Scientist: What surface does this nanobody cover on its target, a MoaD/ThiS family protein from an unclassified Flammeovirga?

The target is: MKILLFGITKDIIGSSTLDFSIDQTDLTSESLLGILKEKYPELSKLRSIALAVNGEHANGTEVISDRDEVALIPPMSGG

The starting binder is: QVQLQESGGGLVQAGGSLRLSCAASGTTFSIFLMGWYRQAPGKEREFVATILLLGTTRYADSVKGRFTISRDNAKNTVYLQMNSLKPEDTAVYYCAVKTAFDGGGYYWGQGTQVTVSS

Modelled complex:
Amino acid sequence: MKILLFGITKDIIGSSTLDFSIDQTDLTSESLLGILKEKYPELSKLRSIALAVNGEHANGTEVISDRDEVALIPPMSGG
Amino acid sequence: QVQLQESGGGLVQAGGSLRLSCAASGTTFSIFLMGWYRQAPGKEREFVATILLLGTTRYADSVKGRFTISRDNAKNTVYLQMNSLKPEDTAVYYCAVKTAFDGGGYYWGQGTQVTVSS
């Protein structure tokens, strides 16, 4: 699957998208965010960071599939 | 601040077609979700269609097979092709977008009137 990256997260990761292979049964949005923070520790330094799944901010319980559009939502800068 | 400009509304006979456009400006962030909602007089605003950045679409049951949503990411513009229009499609159609921000609320257009005569 592709994870869409915006703003500072694009700068941290170095791309507008990140290829991610779902190799876990019942991968949740909470688990995915944890995996990303482990792989890219700079994400943990952000004031806030969240996932969006199919246009909606995730609460952590969403089960993610390869057909979902997933985005990493950076903190809003002042402009 | 996102600005949305709808166009393409008007009066059309039942069975006819219209194409709505909505251009978004005023942001350097990618627009994650673009869509259309509508509101008939005396009714609540209702979902019509959405399209996500990679092209995933969703439609209200009442418009499936008749309406097609599309987007041009280079122009930050969303389109709604409305075919086989019925009088019950008469409403003000609102463009809606979400940007890729923490806080994730919708930005709304001012609306464009669609009137379908019998």

Colleague: It covers a hydrophobic patch formed by target strand residues L4, A52 and A71, bordered by loops carrying F6, G55, E56, E69 and P74. Numbering is sequential along each chain. Nothing here is measured; every structure and effect on binding is a model's prediction.

Scientist: The first design mutates the binder from G to I at position 55, T to A at 56, F to N at 101 and Y to F at 106. Binder G55 and T56 hydrogen-bond to target E69, F101 meets target M76, and Y106 grazes target E56. How does it fare against the start?

Colleague: It is predicted to fare worse, with no reliable pose. Losing the T56 hydroxyl may contribute. The start remains the working design.

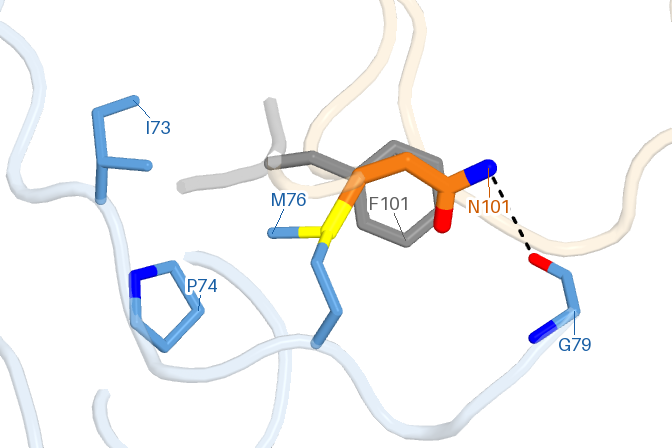
F to N at position 101 near target P74 and M76, with the old side chain gray, the new orange and target residues blue. In every panel, a dashed line is a polar contact in that particular model; the discussion ignores those that don't recur across predictions.

Scientist: Next come L to K at position 54, T to K at 56 and A to I at 100. The originals contact target L4, E69 and F6. Does this undermine binding?

Colleague: Yes, in the prediction, which leaves the placement uncertain. Lysines could complement target E69 in charge, but may fit poorly.

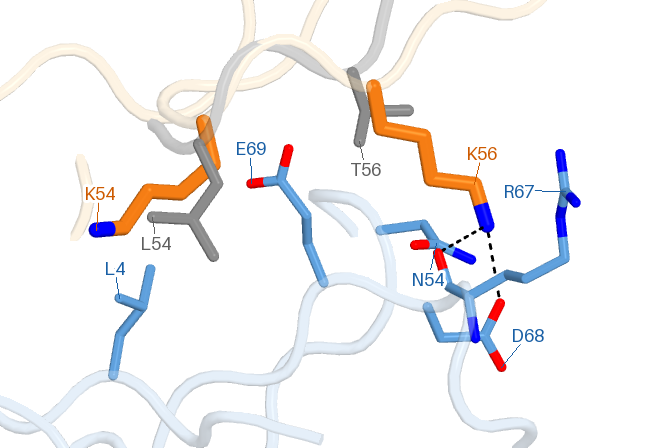
Lysines at binder positions 54 and 56 near target L4 and E69.

Scientist: Take L to H at positions 53 and 54, K to R at 98 and A to Y at 100. The leucines and alanine cover target L4 and F6, while K98 pairs with target E56. Is the hold reduced?

Colleague: Yes, the modelled hold is reduced, and no clear pose emerges. Histidine may be too polar for that patch.

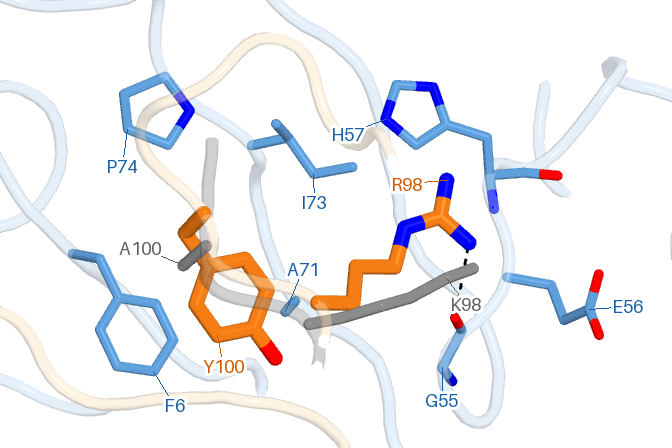
K to R at position 98 and A to Y at 100 near target E56 and F6.

Scientist: Consider S to D at position 30, F to Y at 32, G to L at 104 and G to I at 105. S30 touches target F6, F32 covers the hydrophobic patch, and neither glycine makes steady contact. Is binding compromised?

Colleague: No, it is a predicted improvement and becomes the working design. Y32 keeps the ring packing and hydrogen-bonds to the backbone of target G55, while L104 lies against target E56 and H57. Both plausibly help, though neither is isolated. D30 only brushes the target, and I105 has no steady partner.

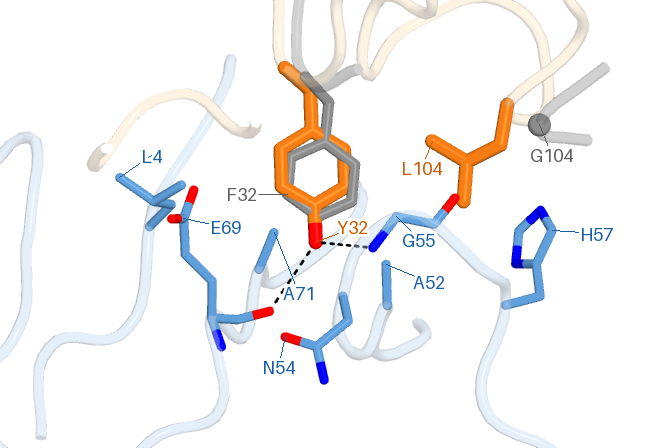
F to Y at position 32 and G to L at 104 near target L4, G55 and H57.

Scientist: Now F to S at position 29, D to Y at 102, L to D at 104 and I to G at 105. Of these, L104 rests on target E56 and H57, and D102 grazes target M76. Should this bind worse?

Colleague: Yes, worse is expected. Y102 gains contacts with target S48, A50 and H57, but D104 gives up the leucine's packing, perhaps repelled by target E56.

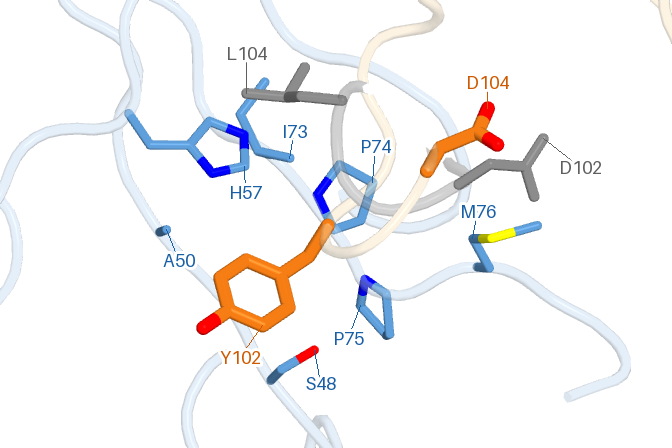
D to Y at position 102 and L to D at 104 near target H57 and M76, with the old binder laid onto the new pose.

Scientist: How does F to S at position 29, G to H at 55 and D to G at 102 fare? F29 has no steady contact, and the others skim target E69 and M76.

Colleague: Worse, by prediction. The new residues touch only lightly, but T56 loses its backbone hydrogen bond to target E69, possibly because the neighbouring histidine disturbs CDR2.

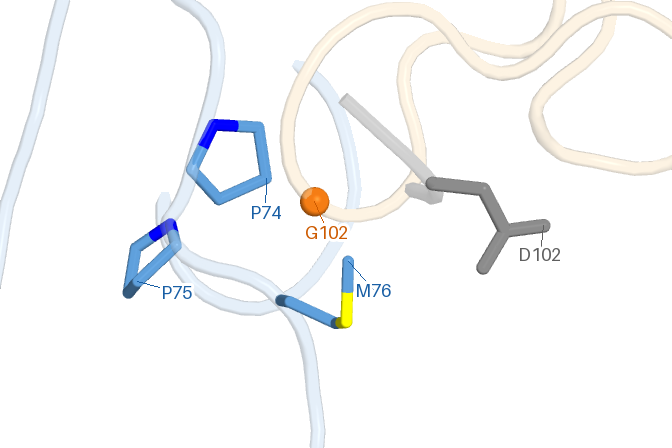
D to G at position 102 near target P74, P75 and M76, with the old binder laid onto the new pose.

Scientist: Then L to P at position 33, L to I at 52, L to R at 54 and D to A at 102. L52 and L54 press on target E69, while the others touch lightly. Does this undermine the working design?

Colleague: Yes, predicted binding falls sharply, without a dependable pose. Proline may distort the backbone, and arginine may suit target L4 poorly.

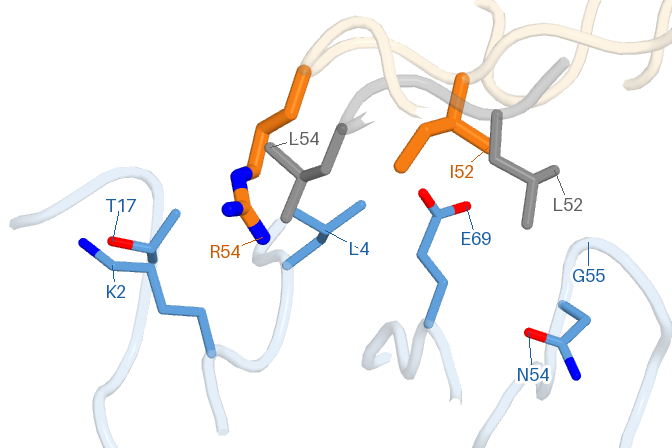
L to I at position 52 and L to R at 54 near target L4, N54 and E69.

Scientist: What about Y to Q at position 32, L to K at 52, A to W at 100 and G to F at 103? The originals meet the target's hydrophobic patch, N54, F6 and H57, respectively. Does the hold weaken?

Colleague: Yes, the computed hold is far weaker and the pose unresolved. Removing the central ring while adding bulk elsewhere probably spoils the fit.

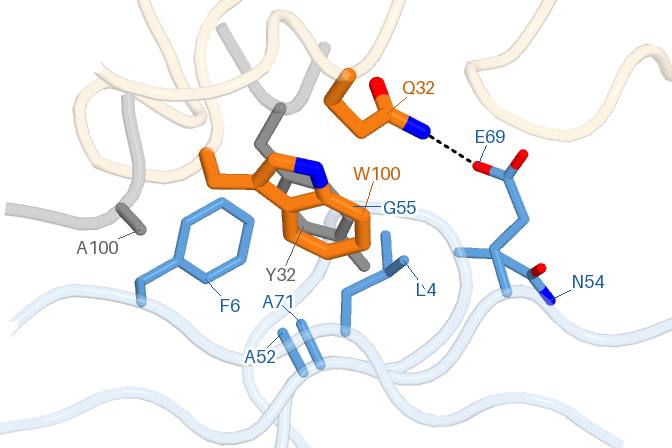
Y to Q at position 32 and A to W at 100 near target L4, F6 and A52.

Scientist: Another design has L to R at position 53, D to G at 102 and L to N at 104. L53 covers target L4 and F6, D102 brushes target M76, and L104 meets target E56 and H57. Does it compromise binding?

Colleague: Yes, severely in the model, which cannot place it confidently. Making two leucine sites polar may cost too much packing.

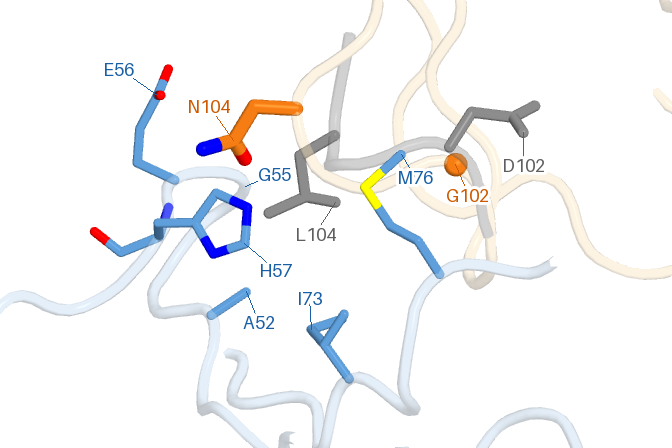
D to G at position 102 and L to N at 104 near target H57 and M76, laid onto the earlier pose.

Scientist: Suppose Y to H at position 32, F to A at 101 and G to R at 103. Both rings touch target F6, and the G103 backbone bonds to target H57. Should binding be worse?

Colleague: Yes, it is expected to be far worse. No trustworthy pose appears, but lost aromatic surface is a plausible cause.

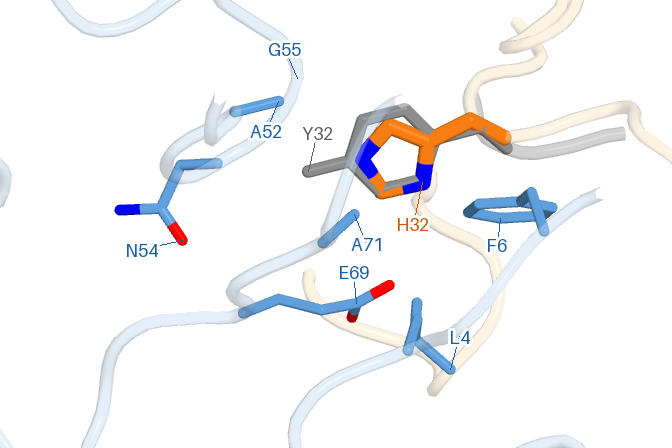
Y to H at position 32 near target L4, F6 and G55.

Scientist: Next are L to G at positions 52 and 104, L to R at 53 and I to G at 105. The leucines' partners include target N54, H57 and L4, while I105 has no steady one. How does this fare?

Colleague: It is predicted to fare worse. R53 preserves the leucine's contacts, so the likelier cost is the packing lost at binder positions 52 and 104.

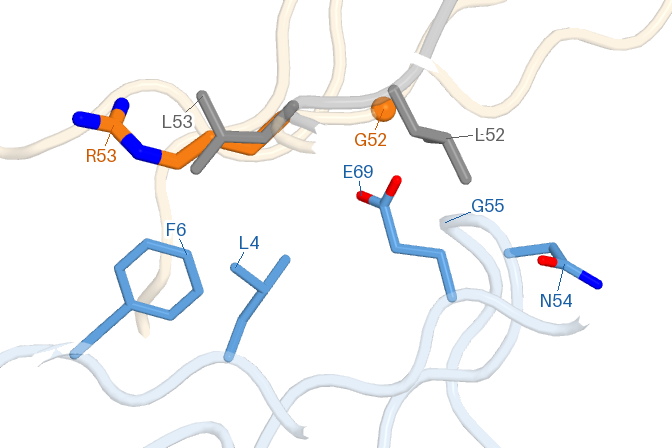
L to G at position 52 and L to R at 53 near target L4, F6 and E69.

Scientist: Take L to T at position 54, G to T at 55, K to T at 98 and A to G at 100. Between them, the originals touch target L4, E69, G55, E56 and F6. Is binding undermined?

Colleague: Yes, the predicted loss is large, and the placement doubtful. Threonine cannot replace the K98 salt bridge, which may be part of it.

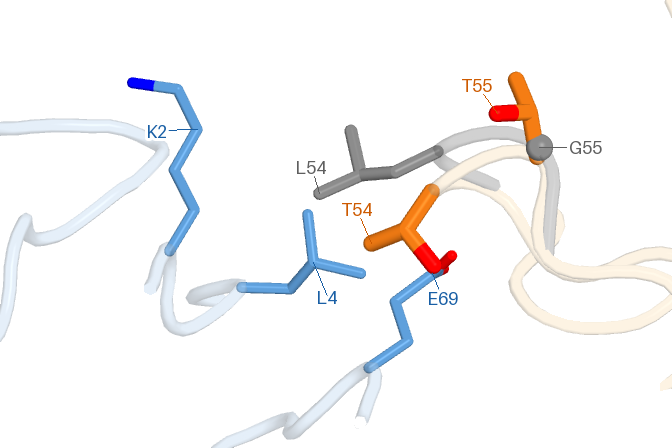
Threonines at binder positions 54 and 55 near target L4 and E69, laid onto the earlier pose.

Scientist: And Y to N at position 32, A to M at 100 and L to R at 104? Y32 and A100 share target F6, and L104 lies on target E56 and H57. Is the hold reduced?

Colleague: Yes, the modelled hold drops steeply, with no settled pose. Asparagine probably cannot cover the patch as a ring does.

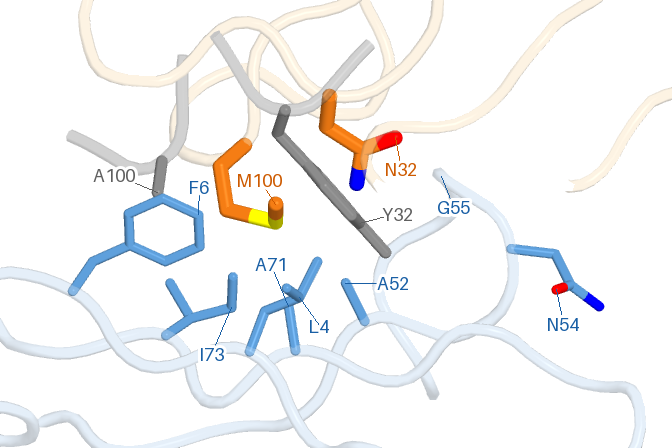
Y to N at position 32 and A to M at 100 near target L4, F6 and A71.

Scientist: Consider L to H at position 54, F to Y at 101 and D to W at 102. L54 contacts target L4 and E69, F101 contacts target F6, G7 and P74, and D102 skims target M76. Is binding compromised?

Colleague: Yes, heavily, according to the prediction. Without a credible pose, lost leucine packing and a crowded CDR3 are only guesses.

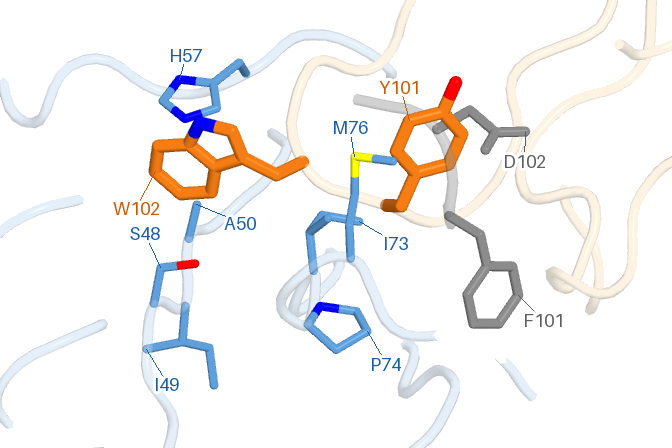
F to Y at position 101 and D to W at 102 near target S48, P74 and M76.

Scientist: Now Y to F at position 32, L to G at 52 and L to W at 53. Y32 bonds to target G55, L52 meets target N54 and E69, and L53 covers target L4 and F6. Should this bind worse?

Colleague: Yes, it is computed to bind worse. F32 keeps the packing without the hydrogen bond, G52 hardly reaches the target, and W53 misses target F6. F101 loses packing too, and any of these could matter.

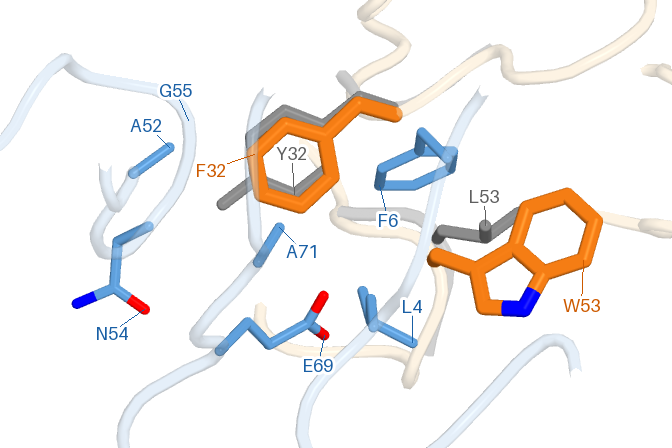
Y to F at position 32 and L to W at 53 near target L4, F6 and G55.

Scientist: How does L to D at position 33, L to E at 52 and D to W at 102 fare? L52 sits against target N54 and E69, and the others graze target G55 and M76.

Colleague: Far worse in the prediction, with no convincing placement. The new acids may be repelled by target E56 and E69.

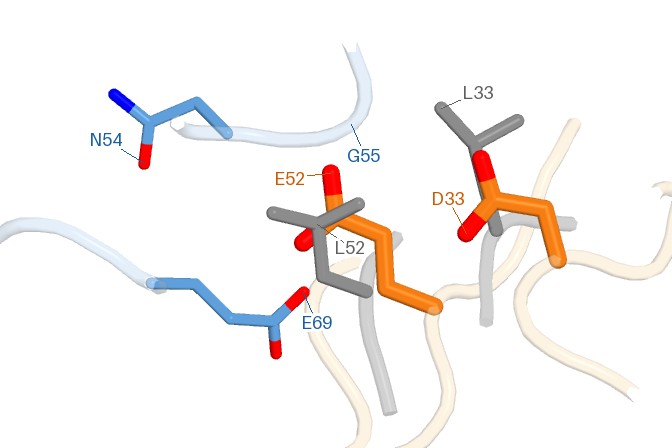
L to D at position 33 and L to E at 52 near target N54, G55 and E69.

Scientist: Then Y to S at position 32, L to K at 54 and G to P at 55. Y32 and L54 share target L4, and the glycine brushes target E69. Does this undermine the working design?

Colleague: Yes, predicted binding is much poorer and the pose uncertain. Serine probably leaves the patch uncovered, and proline may strain CDR2.

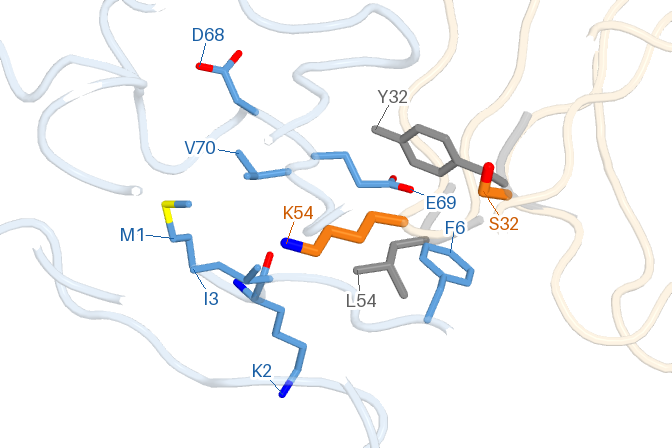
Y to S at position 32 and L to K at 54 near target F6 and E69, laid onto the earlier pose.

Scientist: Take F to S at position 29, D to G at 102 and Y to L at 106. D102 grazes target M76, and neither ring makes steady contact. Is the hold reduced?

Colleague: No, the predicted hold becomes much firmer, and all three mutations are kept. The new residues make little contact, but D30 now hydrogen-bonds to the backbone of target G7, and G103 shifts its backbone bond from target H57 to P74. Glycine may let CDR3 resettle. However, the same mutations at 29 and 102 lose ground alongside histidine at binder position 55, so context matters, and contacts don't fully explain the gain.

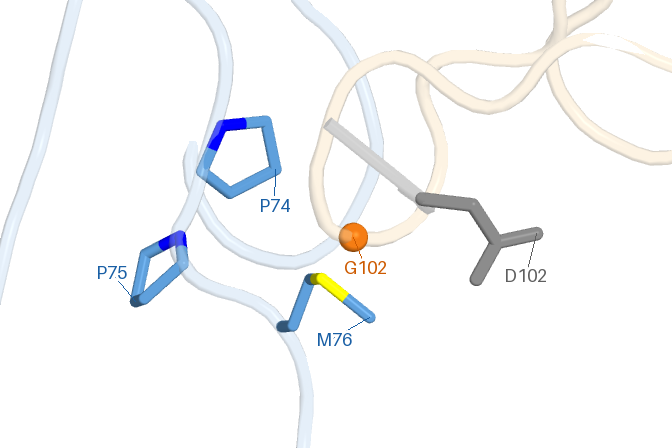
D to G at position 102 near target P74, P75 and M76, with the old binder laid onto the new pose.

Scientist: Which design is best overall?

Colleague: That one, predicted to bind far better than the start, with moderate confidence in its interface. It carries the new residues S29, D30, Y32, G102, L104, I105 and L106.

Its sequence is: QVQLQESGGGLVQAGGSLRLSCAASGTTSDIYLMGWYRQAPGKEREFVATILLLGTTRYADSVKGRFTISRDNAKNTVYLQMNSLKPEDTAVYYCAVKTAFGGLILYWGQGTQVTVSS

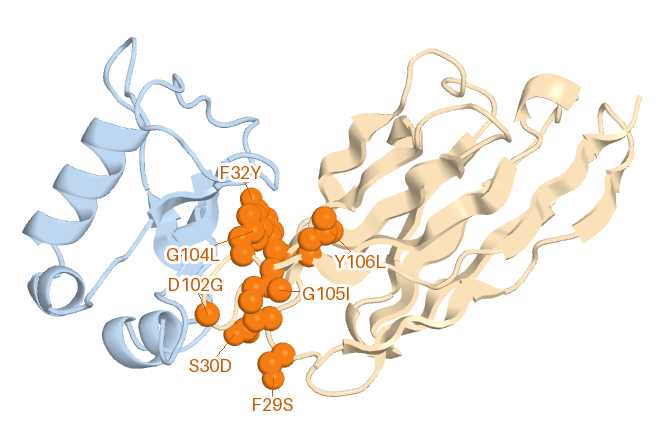
The final complex, with the target pale blue, the binder pale orange and side chains that differ from the start as orange spheres.

Scientist: What does this target want from a binder?

Colleague: The predictions favor an aromatic ring at binder position 32, preferably tyrosine, which covers the hydrophobic patch and bonds to the target backbone. In CDR2, they favor leucines at 52 to 54 for packing, with the backbone and T56 hydrogen-bonding to target E69. At the rim, binder D30 pairs with target K10, and binder K98 with target E56. In CDR3, they favor small residues at 100, 102 and 103 beside hydrophobic F101 and L104.

They disfavor small or strongly polar replacements at binder position 32, acids facing target E56 or E69, and stripping away the leucine packing. Since mutations always come in groups, each single-position preference remains an inference.